# Reading a minibinder interface on a peptidase C39 protein

The binder covers a mostly helical surface of a bacterial peptidase C39 domain-containing protein, where aromatic side chains lie among acidic and other polar groups. It faces this surface with its second and third helices.

Target sequence: MTPSPHLMLHIALCGALLAPHSAHALDLAGVGRVNVPVTSLKDIKFQRTLRQQYDYSCGAAALATLLSHHYQTPTPEQDVFQQMYASGDQAKIHKEGFSLLDMQRFLATRGFRADGFKLPIEKLIAEKLPAIVLITDRGFNHFVVIKGAEDGRILIGDPSTGNRVVSMERFQEIWRNKILFVIHSHKDQVAFNTPEDWRGAPRAPLGTGMHQDQLSATLPKFGPGDF

Starting binder sequence: SEEEENRRALRRIVEEIEEILRRLERLERQEGLTDFERKAVEKGIKDSKFLKFATQHELKKEKTDPEMVEGIAEEFRQLLRYAIALFERLE

Co-folded model of the target and the binder:
Amino acid sequence: MTPSPHLMLHIALCGALLAPHSAHALDLAGVGRVNVPVTSLKDIKFQRTLRQQYDYSCGAAALATLLSHHYQTPTPEQDVFQQMYASGDQAKIHKEGFSLLDMQRFLATRGFRADGFKLPIEKLIAEKLPAIVLITDRGFNHFVVIKGAEDGRILIGDPSTGNRVVSMERFQEIWRNKILFVIHSHKDQVAFNTPEDWRGAPRAPLGTGMHQDQLSATLPKFGPGDF
Amino acid sequence: SEEEENRRALRRIVEEIEEILRRLERLERQEGLTDFERKAVEKGIKDSKFLKFATQHELKKEKTDPEMVEGIAEEFRQLLRYAIALFERLE
Repeated sequence: MTPSPHLMLHIALCGALLAPHSAHALDLAGVGRVNVPVTSLKDIKFQRTLRQQYDYSCGAAALATLLSHHYQTPTPEQDVFQQMYASGDQAKIHKEGFSLLDMQRFLATRGFRADGFKLPIEKLIAEKLPAIVLITDRGFNHFVVIKGAEDGRILIGDPSTGNRVVSMERFQEIWRNKILFVIHSHKDQVAFNTPEDWRGAPRAPLGTGMHQDQLSATLPKFGPGDF
Repeated sequence: SEEEENRRALRRIVEEIEEILRRLERLERQEGLTDFERKAVEKGIKDSKFLKFATQHELKKEKTDPEMVEGIAEEFRQLLRYAIALFERLE
């Protein structure tokens, strides 16, 4: 049985790599750097491997958080992902991740109106609305939810690592495209700046960085209704 | 045919993801995970479920797209590297 080169790649990968095995080669190049800090070479390699993960789903996670926690609309992340994936351009999603347009279309199917705005964050805070924003942290782009603001601090919800607090100055540094993706319907349902969200925000730094080799948070299309 | 070979590869990927999920869900129930390890296992489970869905969605089409099959295979290799790192550390 002689599978095609394309099929052979798929079959060989699937069959061989699920078996438990100890055949991972050590990185001997790392041995030449003997003054590794308190973290062992195995721990460094393990953490590096985890940081190289693909994550085209962060847009679905951010949207599920926004609806469930801020608009009283329980929305499992898996349902958001499945609908946006089935309705979107799958090839583009695999290369670049979900876009704000994908999110906008999903929200429209649920009766929500949302758009991207280039407005200062102070305007969002004055309107008492949560938003999805794209941040760049240590070279990684990902979507997070602005859940609140208080005394020059921004409460950010990262669906994978939890709530965290950043200074306004730090937030402005990592928020490069200056777009606020905002639900501007259903304002009578909205929750913003809740004590529960602030109590759930440990002062620990972000636990894991989300790495995206593709522009999964693709450049938002700008202008009224471009989302 | 290449179409039949691609479908066999996608079905194999689904089966392998289901095995990955079973092992990750077992790890999720173990005591003694650090917060970092627990979050890493949870992410592995989420990514596995999403890739399983994407692979099954391609299998439901009347004709697979070779570019999509290649993309799914690459993402599966990334998922598998991630899963193996967790299994070697936590099992």

Every structure and effect on binding described here comes from computation, not experiment. Each round edits the parent, meaning the best design so far, and is judged against it.

## Round 1

What follows from R8→E/E16→I, two helix 1 edits at positions with no lasting target contact?

Predicted affinity falls. Neither new residue engages the target, but the binder shifts, and its K46 and F50 stop packing against target E77. The effect seems indirect and cannot be assigned to either edit.

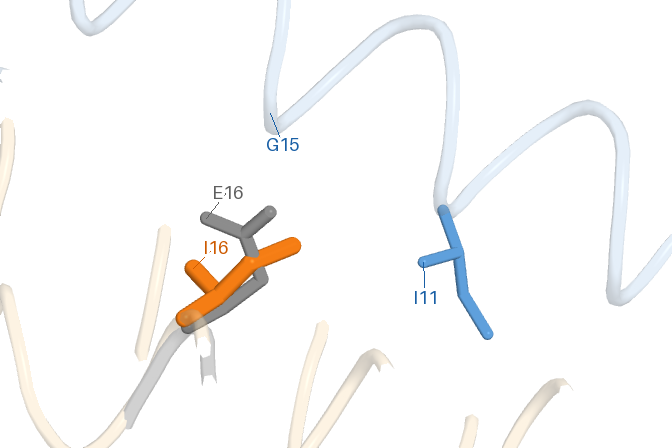
E16→I is shown near target I11 and G15, with the old side chain gray, the new one orange and target residues blue. The close-ups each come from a single predicted structure, whose polar contacts are dashed; the text follows the consensus of the predictions, so the two can differ.

## Round 2

Binder K46, in helix 2, lies against target E77 and forms a salt bridge with it. What does K46→S do?

It is predicted to weaken binding sharply. Serine hydrogen-bonds to target S57 instead, and binder F50 moves from target S57 and E77 toward Y56, Y85 and H94. Serine is probably too short to hold E77.

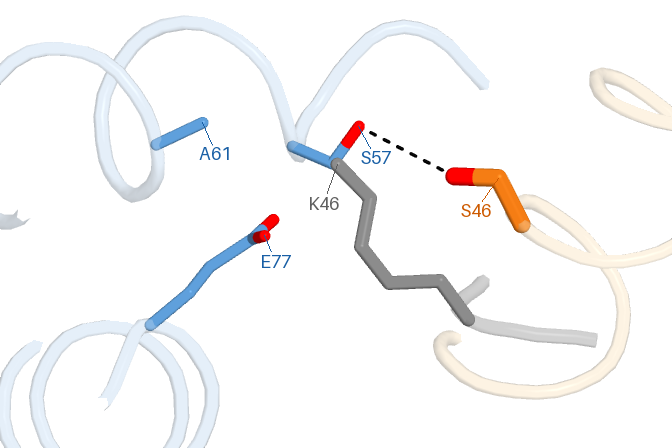
K46→S is shown with target S57, A61 and E77.

## Round 3

Binder R89, in helix 3, pairs with target D43 and rests on F46, while binder E16 has no steady partner. How does E16→I/R89→E fare?

Computed binding goes down, and the binder sits differently. I16 has no stable contact, and E89 trades both old partners for a salt bridge with target K42. Repulsion from D43 may contribute, though the edits are not separated.

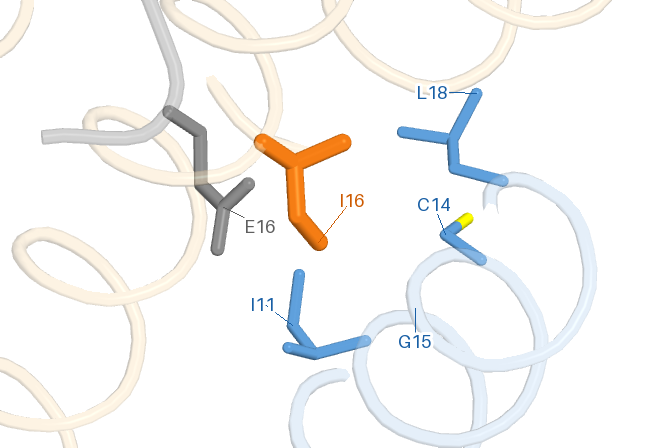
E16→I appears near target I11, C14, G15 and L18.

## Round 4

Binder F53, in helix 2, nestles against target F81, Q82 and Y85, whereas R12 in helix 1 holds nothing on the target. What comes of R12→M/F53→S?

Predicted affinity falls steeply, and no reliable bound arrangement emerges. Losing a large ring from an aromatic patch is a plausible cause, but there are no contacts to confirm it, and R12→M may share responsibility.

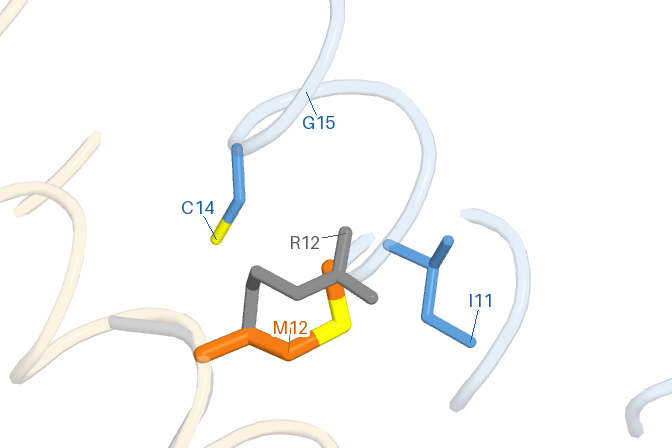
R12→M is overlaid on the parent's pose near target I11, C14 and G15.

## Round 5

Neither E16 in binder helix 1 nor F76 in helix 3 steadily touches the target. What is the effect of E16→Q/F76→M?

The pair is predicted to impair binding. Both positions remain without a partner, but the binder moves and its E67 loses a salt bridge to target K95. The contacts do not explain the movement.

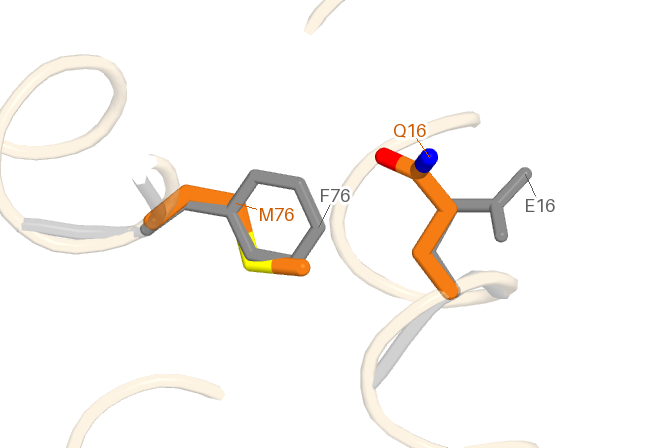
E16→Q/F76→M is shown with no target residue close enough to draw.

## Round 6

Binder K43, in helix 2, grazes target Q53 and D55, and A9 in helix 1 makes no regular contact. Where does A9→L/K43→H lead?

Computed binding goes down a long way. The binder adopts another pose, with neither new residue engaged. Removing a positive charge near acidic D55 may matter, although A9→L cannot be excluded.

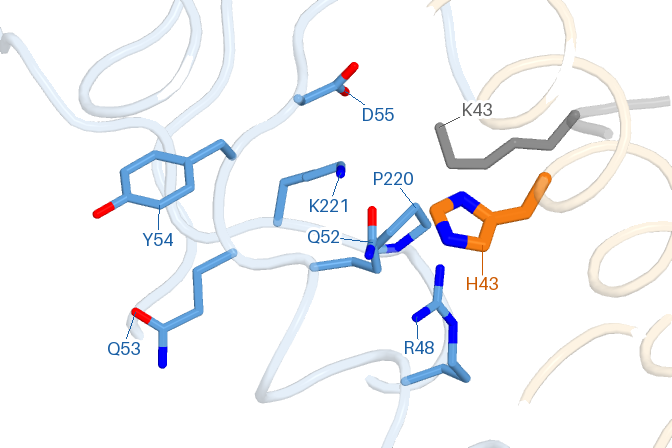
K43→H is shown with target residues including Q53, Y54 and D55.

## Round 7

E74, in binder helix 3, has no steady target partner. What happens with E74→R?

Predicted affinity rises, and this variant becomes the parent. R74 also lacks a stable contact, but the pose adjusts and binder H57 now meets target Q90. The benefit appears to be indirect.

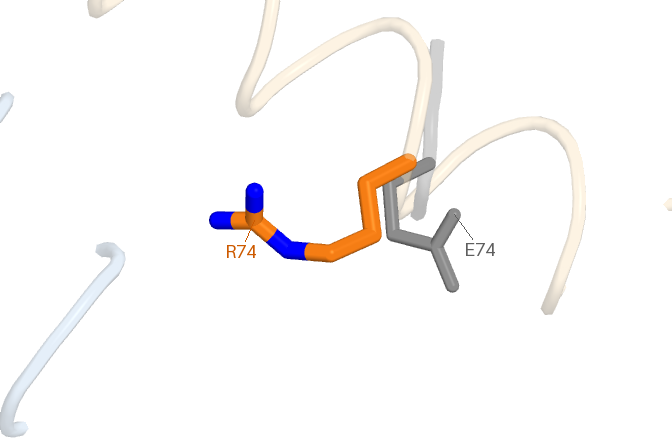
E74→R is shown with no target residue within drawing range.

## Round 8

In binder helix 3, M68 lies against target Q90, A91 and H94, and L86 against target F46 and L50. How does M68→V/L86→I compare?

It is predicted to strengthen binding, and both edits are kept. V68 retains the same partners, while I86 keeps only F46. Binder R74 gains a hydrogen bond to the backbone of target H94, and binder R77 reaches target H10, though the H57 contact with Q90 is lost. The compact branched side chains may let the helix settle differently, but neither can be credited alone.

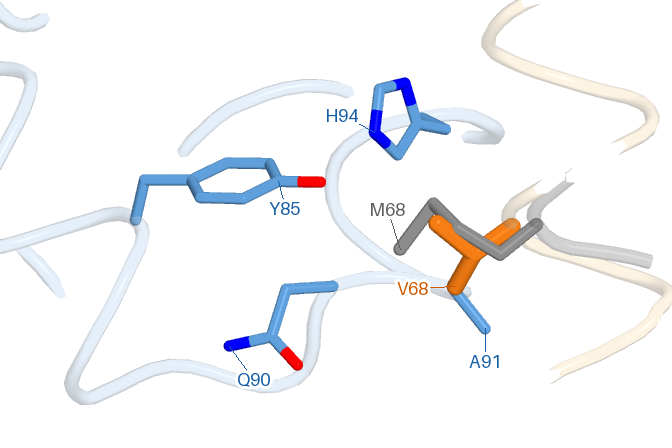
M68→V appears with target Y85, Q90, A91 and H94.

## Round 9

Binder F50, in helix 2, contacts target S57, E77, Q78 and F81. E75, in helix 3, touches and hydrogen-bonds to target H94. What does F50→N/E75→N bring?

Computed binding goes up, making this the new parent. N50 hydrogen-bonds to E77 and still touches F81. N75 rests on target Y56 and bonds to both the backbone and side chain of H94. Binder K43 and K49 gain packing against target S160 and Q78 respectively, while the H10 contacts disappear. Small neutral amides, which both donate and accept hydrogen bonds, probably suit this polar region, though their separate shares are unknown.

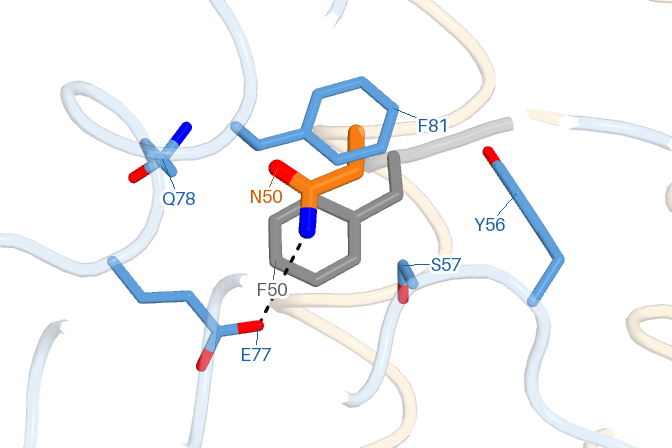
F50→N is shown among target Y56, S57, E77, Q78 and F81.

## Round 10

Binder K43 now forms a salt bridge with target D55 and touches S160. What does K43→R change?

Predicted affinity holds about level, and the parent stays. Arginine keeps S160 but pairs with target E77, which loses its salt bridge to binder K46. The reshuffled charge pairs may roughly balance.

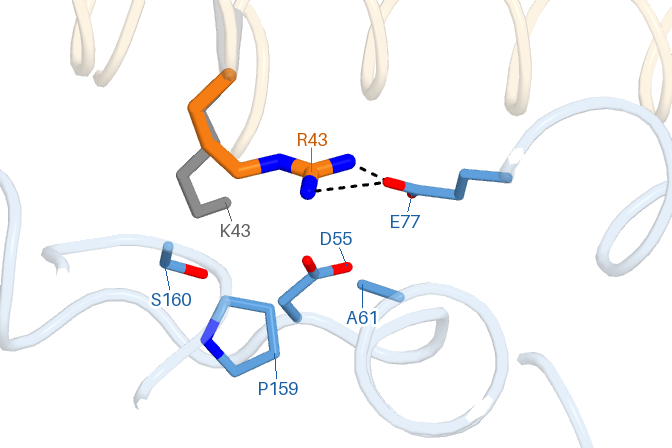
K43→R appears with target residues including D55, E77 and S160.

## Round 11

Binder N50 bonds to target E77 and touches F81, while binder N75 bonds to target H94 and touches Y56. What results from N50→I/N75→E?

These edits are predicted to weaken binding and are dropped. Isoleucine keeps F81, but its side chain cannot hydrogen-bond to E77. Glutamate keeps Y56 and H94 but loses the backbone bond. This suggests that the polar contacts of one or both asparagines matter.

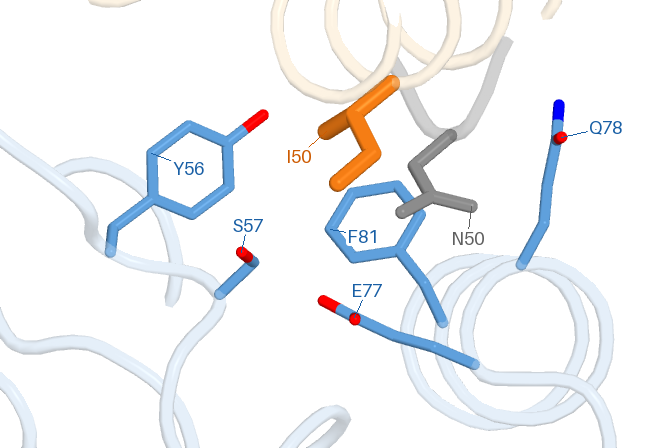
N50→I is shown among target Y56, S57, E77, Q78 and F81.

## Round 12

Binder K46 and N50 both engage target E77, and N50 also meets F81. How does K46→N/N50→W turn out?

Computed binding goes down. Tryptophan spreads across target Y56, F81, Y85 and H94, but N46 only brushes E77, and binder K43 loses its salt bridge to target D55. Added aromatic packing apparently fails to repay the lost polar contacts.

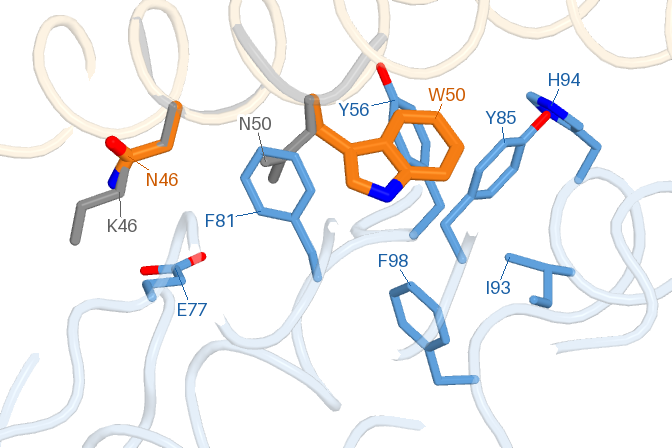
K46→N/N50→W appears with target residues including Y56, E77, F81, Y85 and H94.

## Round 13

Binder F53 covers target F81, Q82 and Y85, and I72 in helix 3 leans on target H94. What follows from F53→T/I72→N?

Predicted binding is essentially unchanged, so the parent remains. T53 touches only Q82, and N72 keeps H94. The ring at 53 thus seems dispensable here, which cautions against blaming round 4 on its loss alone.

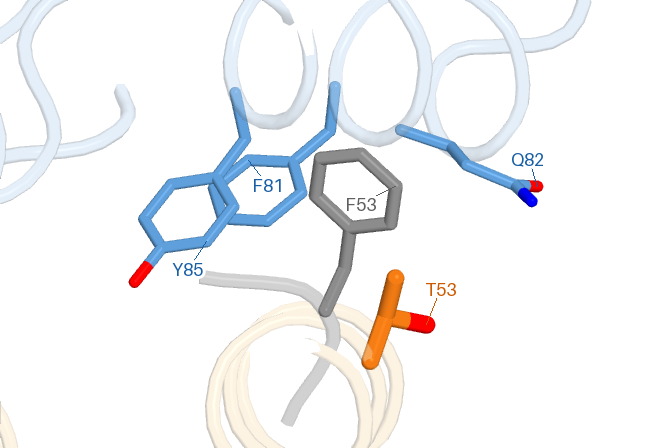
F53→T is shown with target F81, Q82 and Y85.

## Round 14

Binder K43 engages target D55 and S160, while binder V68 sits against target Q90 and A91. What does K43→S/V68→Q do?

It is predicted to impair binding severely. Serine loses the salt bridge and scarcely reaches S160, and glutamine keeps only Q90. A need for positive charge at 43 would fit rounds 6 and 10, but lost nonpolar packing at 68 could also contribute.

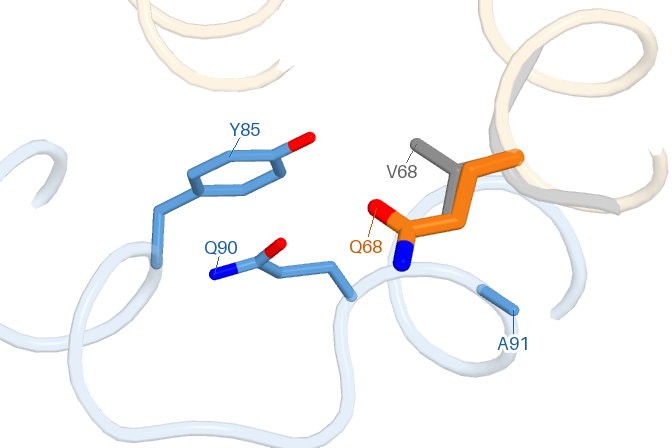
V68→Q appears beside target Y85, Q90 and A91.

## Round 15

In this parent, binder R74 only skims target H94 and K95. What is the effect of R74→D?

Computed binding stays about the same, and R74 is retained. The pose shifts, and aspartate finds no steady partner. Despite round 7, positive charge at this position seems unnecessary in this parent.

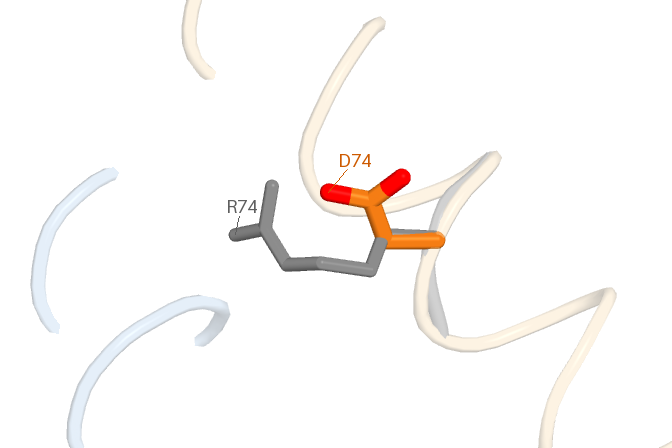
R74→D is shown with no target residue near enough to include.

## Round 16

Binder R81, in helix 3, makes glancing contact with target Q53. How does R81→S fare?

Predicted affinity hardly moves, leaving the parent in place. The binder shifts, and serine's contact with Q53 is similarly faint, suggesting that this position contributes little.

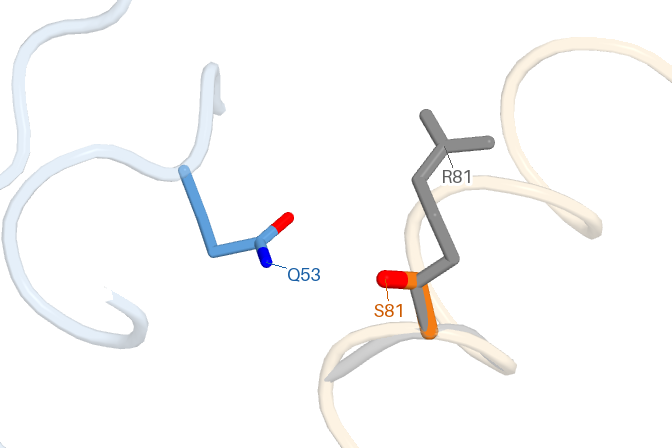
R81→S is shown beside target Q53.

## Round 17

Binder K46 pairs with target E77. H57, also in helix 2, lies on target Y85 and A86 and hydrogen-bonds to Q90. What comes of K46→N/H57→N?

There is little change in computed binding, and the parent stands. N57 keeps only Y85, while N46 packs against E77 and hydrogen-bonds to it and to target Q78. Read alongside rounds 2 and 12, this suggests that holding E77 matters more than having a charge at 46.

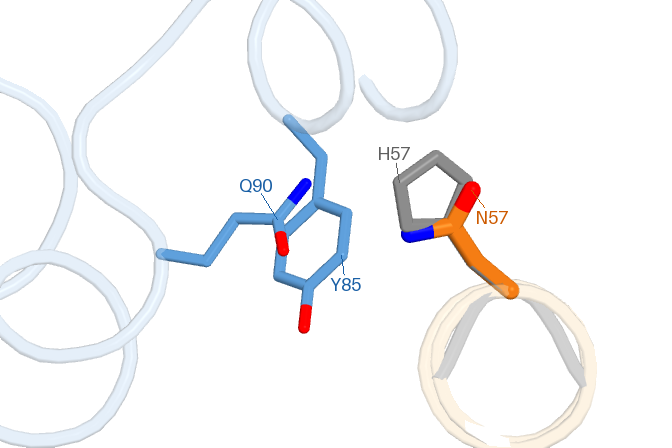
H57→N appears with target Y85 and Q90.

## What the target asks of a binder

The best design is the one from round 9, carrying F50→N/M68→V/E74→R/E75→N/L86→I. Its predicted binding is far stronger than that of the start, and its interface is modelled with confidence.

Final binder sequence: SEEEENRRALRRIVEEIEEILRRLERLERQEGLTDFERKAVEKGIKDSKNLKFATQHELKKEKTDPEVVEGIARNFRQLLRYAIAIFERLE

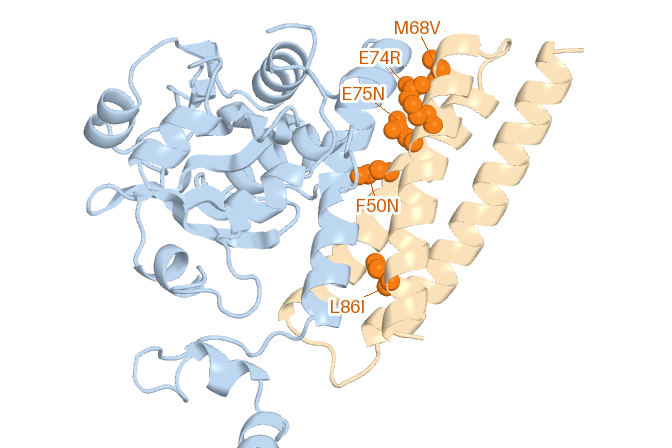
The final complex shows the target in pale blue and the binder in pale orange, with side chains that differ from the start as orange spheres.

The predictions favor a helix 2 that meets target D55 and E77 with complementary polar groups: a positive side chain at 43, lysine or a well-placed hydrogen-bond donor at 46, and asparagine at 50. On helix 3, they favor asparagine at 75 against target Y56 and H94, and compact, nonpolar valine at 68 against target Q90 and A91. Most of these preferences rest on paired edits.

Binder F36, Y82 and R89 cover the patch around target F46 and L50, with R89 also pairing with D43, although F36 and Y82 are never varied. Binder F53, A54 and H57 cover target Y85 and its neighbors. Positions 53, 57, 72, 74 and 81 each tolerate a substitution in the final design.

The predictions disfavor serine at 46, as well as variants that remove the charge at 43, put a hydrophobic residue at 50, place glutamine at 68 or reverse the charge at 89. They also counsel care away from the interface, where edits can move the binder and lower computed affinity.